Substitutions in a minibinder against an MmcQ/YjbR family protein

A tryptophan was the landmark of this site on the target, an MmcQ/YjbR family DNA-binding protein from Curtobacterium. It sat on an acidic helix, near a second helix and two proline-containing loops. All structures and binding changes here came from computation, with nothing measured in the lab.

Target: MDGTTLHTIVARTAMALPAVTETQPFGEGTDVYKVVDKMFAMNAELRGVAIVNLKCAPPHGAALVRDHPEITPGWHMDKRHWITLSPGEGIDEQMVEDLVANAWDLVVAGLPRARRPYDPGRGAGPA

Starting binder: MLSPRDLRFLRAFRRAARYYRARGDKRLAFLFRRAAKYVERGQLEYFAYLYRRYIRRDARRFARRFGYRDLLRLFR

Co-folded model of the target and the binder:
Amino acid sequence: MDGTTLHTIVARTAMALPAVTETQPFGEGTDVYKVVDKMFAMNAELRGVAIVNLKCAPPHGAALVRDHPEITPGWHMDKRHWITLSPGEGIDEQMVEDLVANAWDLVVAGLPRARRPYDPGRGAGPA
Amino acid sequence: MLSPRDLRFLRAFRRAARYYRARGDKRLAFLFRRAAKYVERGQLEYFAYLYRRYIRRDARRFARRFGYRDLLRLFR
């Protein structure tokens, strides 16, 4: 997929999730997506190439980086908990949608209970 | 360990996702695919509570069109 399509999918998916805001704290060309003031996704450009930063669990991020040339450790983010997506044929629309939703899930699970939209774990059963 | 009720919701949400994908509504296709994933996890009520404000109108419209009484009750 190309960079414009990648950014479009991320923006559309993020804004469909509960309690998400979009801001441009670094000016035009960078969109930051937050849930309850915590960033989970960012559309940006690196040397004119569209990129996306997403929060990701470290074991999942390591597997994605291993298996996809389009996915690298987070650019200017904590490399253990963030991945960077670049344009390419090895990523598709549903994969990108799922990664955005997973990033949202991770941030919500880490919020103090009083600040969550709802308790995500009550009915999930033990780990 | 999905109940018969949860299996009915899973089928309805998957059908809704396919319906909106075929019509080019990528937002609704995503939301209904998301709903199905929550049902697979045994989290139907959590999805309905969390996403109610974002999906209620469209879930009810779909349910009326195709006769899904369960969806109408869930998203009253």

Residues 12 to 19, and 93 onward, are the target's below; all other numbered residues are the binder's. The binder began by engaging the target through its second and third helices.

The first mutant had tyrosine in place of Arg34, a second-helix residue that lay against the target's Ala101 and formed a salt bridge with Asp105. Predicted affinity was much lower. Tyrosine kept the packing and hydrogen-bonded to both partners, so the missing positive charge was the likely cost.

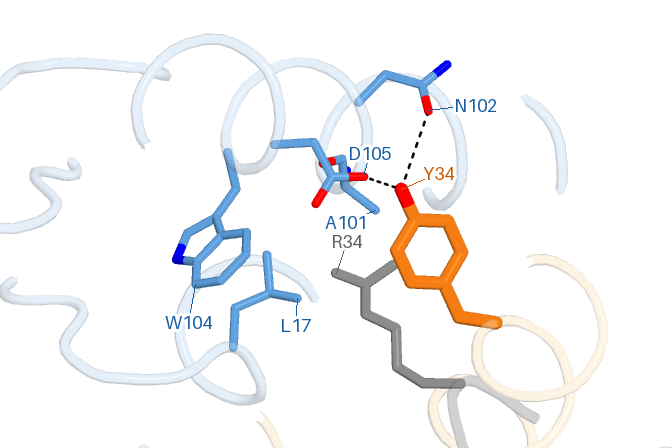
Tyrosine in place of Arg34 near Ala101 and Asp105, with the old side chain gray, the new one orange and target residues blue. Here and below, any dashes link polar atoms that lie close in one sampled model; a bond that most other predictions lack is treated as absent in the text.

Next came glutamate in place of Lys26, which touched Arg12 and paired with Glu93, and aspartate in place of third-helix Tyr49, which rested on Tyr118. The pair was expected to enhance affinity and became the current lead. Neither new residue held a steady contact, but the binder moved, Arg34 hydrogen-bonded to Asn102 and Tyr51 reached Trp104. The benefit may have come from that repositioning.

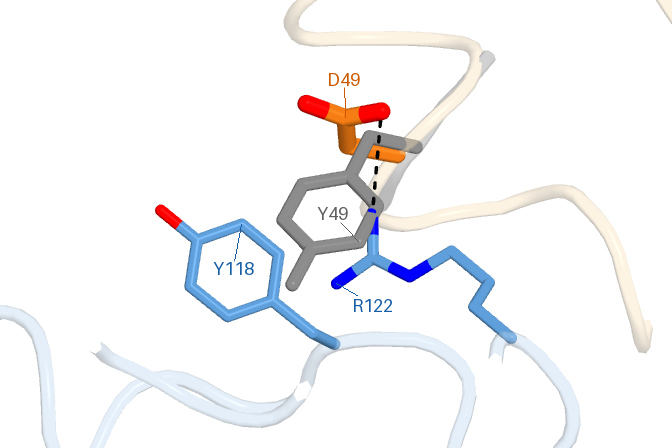
Aspartate in place of Tyr49, with the target's Tyr118 and Arg122.

Glutamate in place of Arg33, which grazed Glu97, was combined with proline in place of Lys37, the salt-bridge partner of Asp98. Predicted affinity fell sharply, and no reliable binding mode emerged. Charge repulsion and a proline-distorted helix were both plausible causes.

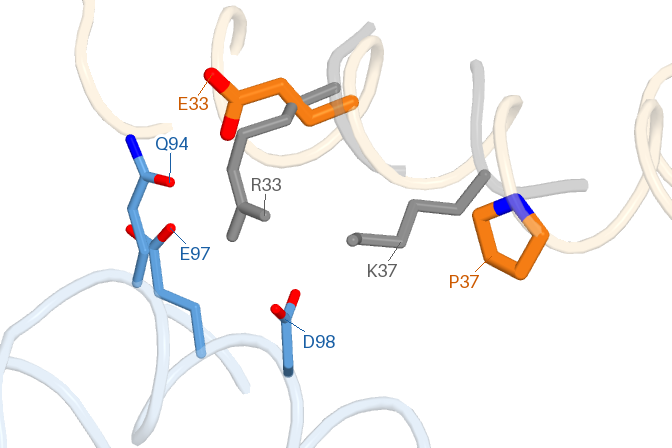
Glutamate in place of Arg33 and proline in place of Lys37, with Glu97 and Asp98.

Another mutant put lysine in place of first-helix Arg21, which had no steady partner, and isoleucine in place of Arg27, which leaned on Ala16. This was expected to reduce affinity greatly. Lysine paired with Glu93 and isoleucine met Arg12, but the binder shifted. Tyr51 left Trp104 and Glu26 approached the like-charged Glu97, perhaps outweighing the gains.

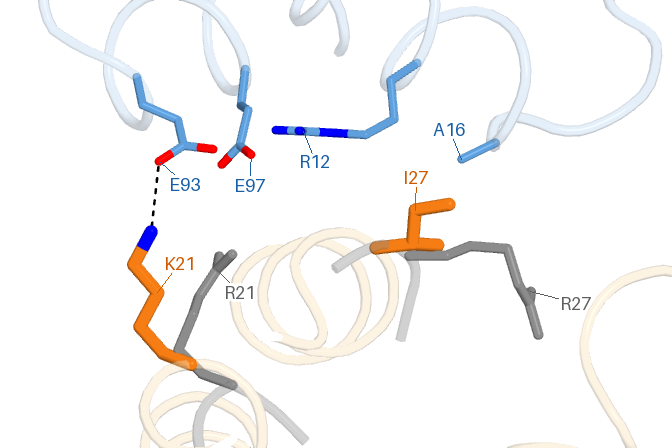
Lysine in place of Arg21 and isoleucine in place of Arg27, with Arg12, Ala16 and Glu93.

Tyrosine in place of Arg27, beside Ala16, was then tried with glutamate in place of Asp49, which lacked a steady contact. Predicted affinity was far lower. The binder's placement became uncertain, leaving no contacts to explain why.

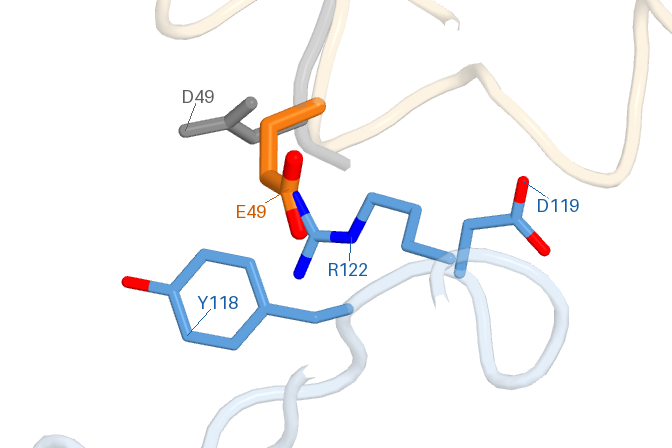
Glutamate in place of Asp49, with Tyr118 and Asp119.

Phe30, on the second helix, packed against Thr13, Leu17 and Glu97, while third-helix Arg52 had no regular partner. Arginine in place of Phe30 with glutamate in place of Arg52 lowered predicted affinity severely. No dependable complex formed, possibly because a charge suited Phe30's largely nonpolar patch poorly.

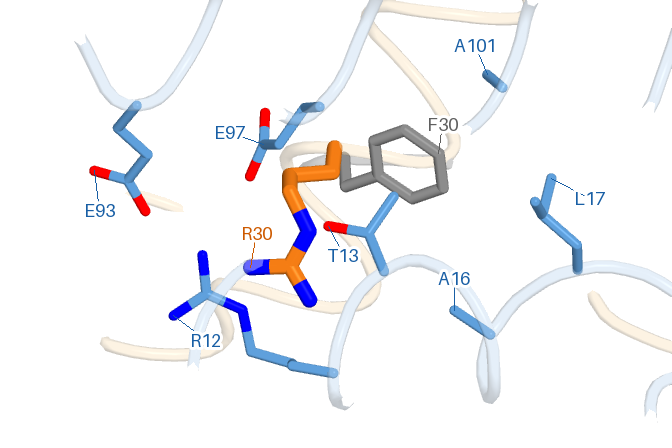
Arginine in place of Phe30, with Thr13, Leu17 and Glu97.

Aspartate in place of Tyr38 changed a second-helix hydrogen-bond partner of Asp105. A large reduction in affinity was expected. Aspartate made no lasting contact, and as the binder moved, Arg34 lost Ala101 and Asn102. The short acidic side chain probably could not replace tyrosine's bond and may have repelled Asp105.

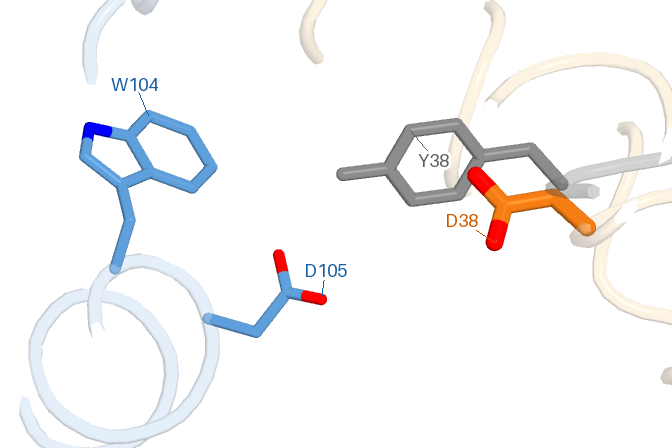
Aspartate in place of Tyr38, with Trp104 and Asp105.

Leucine in place of Arg34 and serine in place of Tyr38 altered two partners of Asp105, the arginine also contacting Ala101 and Asn102. Predicted affinity dropped steeply, with no convincing pose. Leucine cannot form a salt bridge, and serine was probably too short to reach.

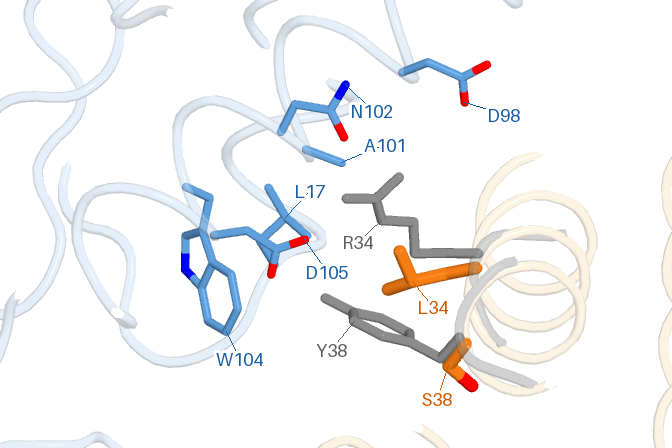
Leucine in place of Arg34 and serine in place of Tyr38, with Asn102 and Asp105.

A triple mutant carried asparagine in place of Glu26, threonine in place of Phe30 and glutamate in place of Arg52. Only Phe30 had steady contacts, around Leu17. The set was expected to reduce affinity markedly and could not be placed reliably. Small, polar threonine may have left that patch uncovered.

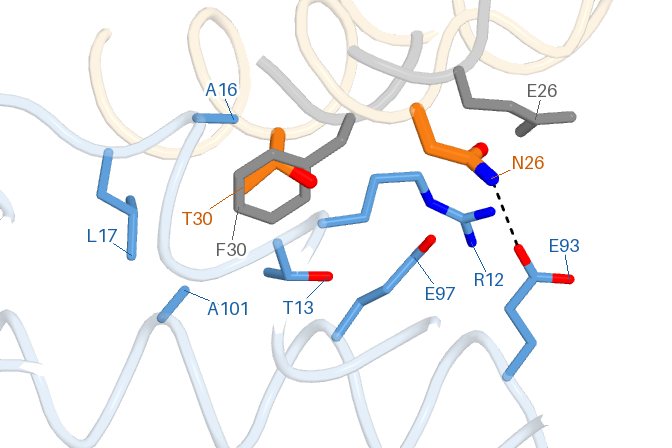
Threonine in place of Phe30 and asparagine in place of Glu26, with Arg12, Thr13 and Leu17.

Then came methionine in place of Leu31, and phenylalanine in place of both Tyr46 and Leu50. The originals brushed Ala16, brushed Asp105 and packed on Val108, respectively. Predicted affinity was much lower. In a shifted pose, Met31 lay on Ala16 and Phe46 took over Val108, but Phe50 found no steady partner and Tyr51 lost Trp104. Extra hydrophobic bulk apparently did not improve the fit.

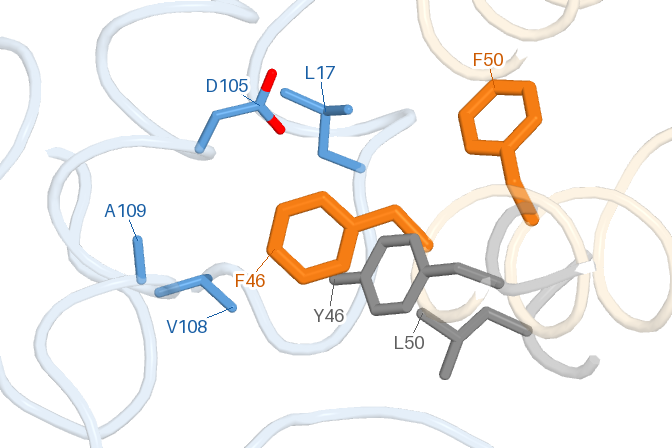
Phenylalanine in place of Tyr46 and Leu50, with Asp105 and Val108.

Tyrosine in place of the unengaged Asp49 accompanied arginine in place of Leu50, Val108's neighbor. Affinity was expected to fall a long way, and the binding mode was unresolved. Arginine may have suited the nonpolar surface badly, although the tyrosine also undid a carried substitution.

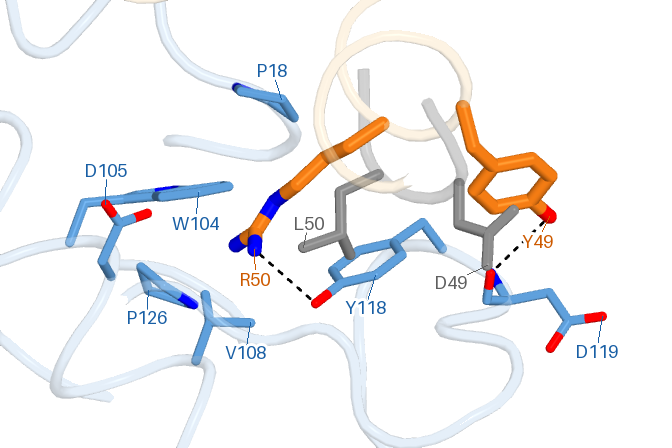
Tyrosine in place of Asp49 and arginine in place of Leu50, with Val108 and Tyr118.

Lysine in place of Arg21, still without a partner, was paired with leucine in place of Phe30, which spanned Thr13, Leu17 and Glu97. Predicted affinity was lower. Lysine stayed unengaged and leucine kept only Leu17, suggesting that it covered too little surface.

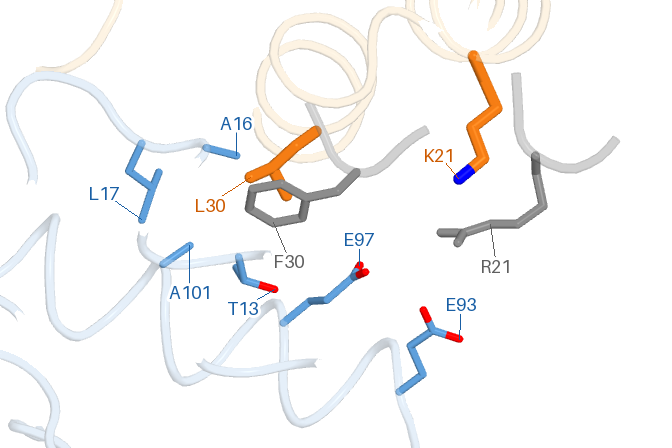
Leucine in place of Phe30 and lysine in place of Arg21, with Thr13, Leu17 and Glu97.

The following mutant had phenylalanine in place of Arg27, methionine in place of Phe30 and tyrosine in place of Arg33, changing contacts with Ala16, the Leu17 patch and, marginally, Glu97. It was expected to reduce affinity drastically. Without a trustworthy pose, no single cause could be identified.

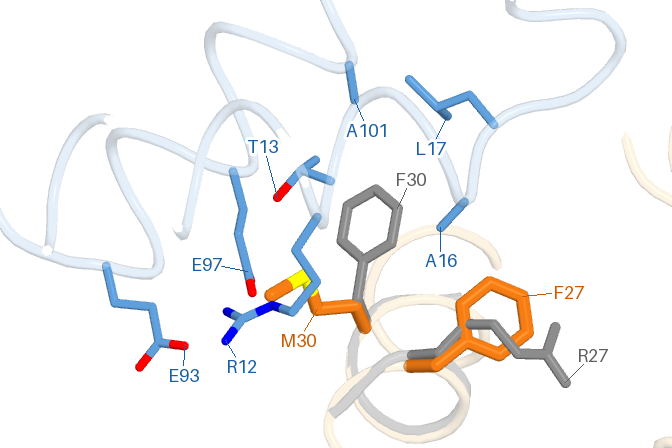
Phenylalanine in place of Arg27 and methionine in place of Phe30, with Ala16 and Leu17.

Lysine in place of Arg53 changed a third-helix residue with no steady contact. Predicted affinity was higher, making this the current lead. Residue 53 now packed against Asp119 and made a backbone hydrogen bond with it, while a shift settled Leu31 on Ala16 and Tyr46 on Tyr118. The slimmer side chain may have let the helix sit closer to that loop.

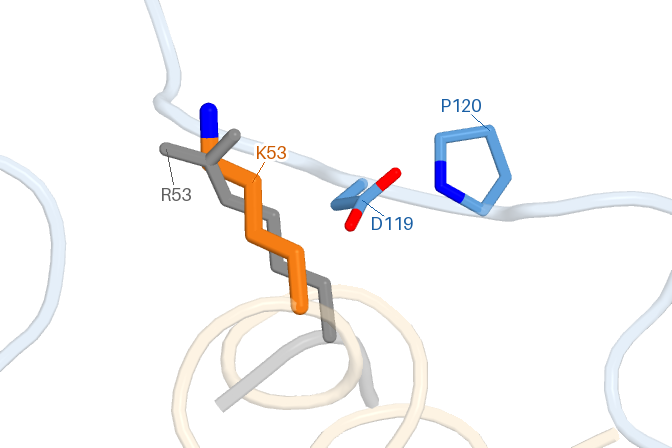
Lysine in place of Arg53, with Asp119 and Pro120.

Tyrosine in place of Arg5, glycine in place of Ala48 and phenylalanine in place of Tyr54 came together. Arg5 had no partner, Ala48 skimmed Asp119, and Tyr54 lay on Pro18 and hydrogen-bonded to Ala19's backbone. Predicted affinity was far lower. Phe54 packed on Ala16 and Pro18 without that bond, and Tyr46 and Asp49 both lost Tyr118. Glycine may have loosened the third helix.

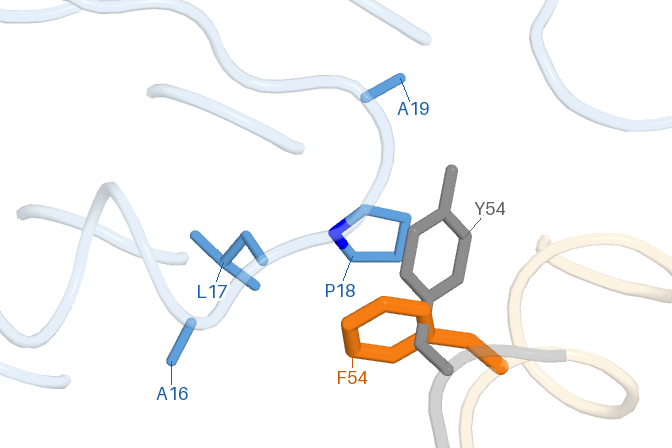
Phenylalanine in place of Tyr54, with Ala16, Pro18 and Ala19.

A further mutant combined lysine in place of Tyr38, glutamate in place of Arg52 and phenylalanine in place of the terminal Arg76. These had bonded to Asp105, bonded to Asp119's backbone and grazed Arg122, respectively. The expected loss of affinity was large, and no clear pose emerged. Glutamate cannot donate arginine's hydrogen bond, which may have contributed.

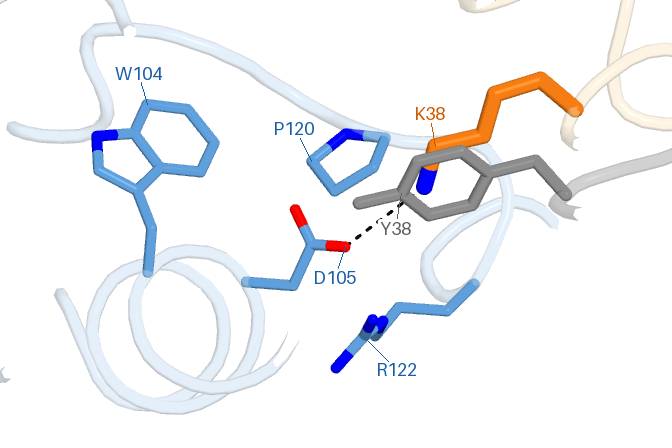
Lysine in place of Tyr38, with Trp104 and Asp105.

Glutamate in place of Asp70 lengthened a fourth-helix side chain that made no target contact. Predicted affinity was essentially unchanged, and the current lead stayed. Glutamate did not engage the target either.

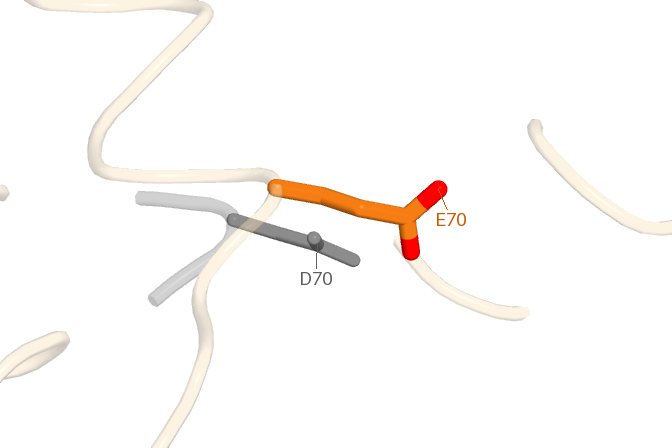
Glutamate in place of Asp70, with no target residue nearby.

Glutamate in place of Asp70 returned alongside histidine in place of Leu50, by now against Trp104, Pro117 and Tyr118, and glutamate in place of Tyr54, the partner of Pro18 and Ala19. The combination was expected to enhance affinity and was kept. His50 retained Trp104 and Pro117, and Glu54 retained Pro18. Elsewhere, Arg33 bonded to Gln94's backbone, Arg52 packed on Asp119, and Tyr46 exchanged Tyr118 for a hydrogen bond to Asp105. Since Glu70 alone was neutral, the gain probably arose at 50, 54 or both.

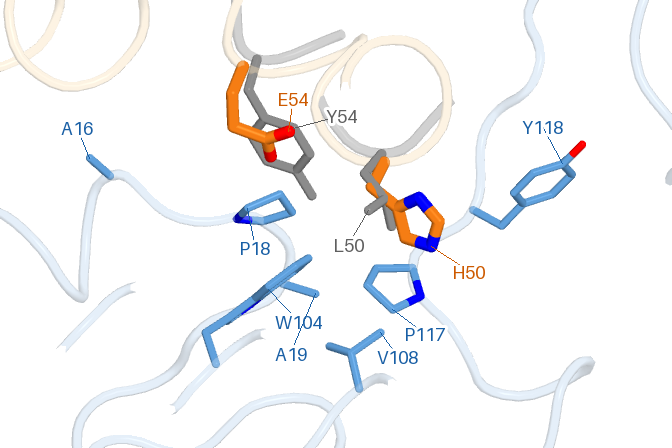
Histidine in place of Leu50 and glutamate in place of Tyr54, with Pro18, Trp104 and Pro117.

That mutant was the best overall, carrying Glu26, Asp49, His50, Lys53, Glu54 and Glu70. Its interface was confidently modelled, with predicted affinity far higher than at the start.

Final binder: MLSPRDLRFLRAFRRAARYYRARGDERLAFLFRRAAKYVERGQLEYFADHYRKEIRRDARRFARRFGYRELLRLFR

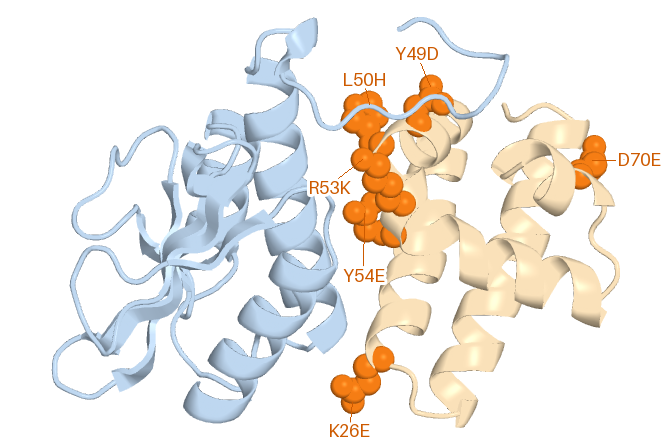
The final complex, with the target pale blue, the binder pale orange and changed side chains as orange spheres.

Overall, the predictions favored a positively charged second helix facing the target's acidic one: Arg33 and Lys37 at Glu97 and Asp98, and Arg34 and Arg41 at Asn102 and Asp105. Single substitutions gave the firmest support to arginine at 34 and tyrosine at 38. Phe30's broad ring appeared to suit the patch around Leu17, although it was never changed alone.

On the third helix, they favored Tyr51 against Leu17, Pro18 and Trp104, leucine or histidine at 50, and lysine at 53. Asp49 and Arg52 lay along the Tyr118 loop, and position 54 tolerated losing its ring. The things to avoid were removing positive charge or adding acid opposite the acidic helix, replacing Phe30, and shifts that pulled Tyr51 off Trp104.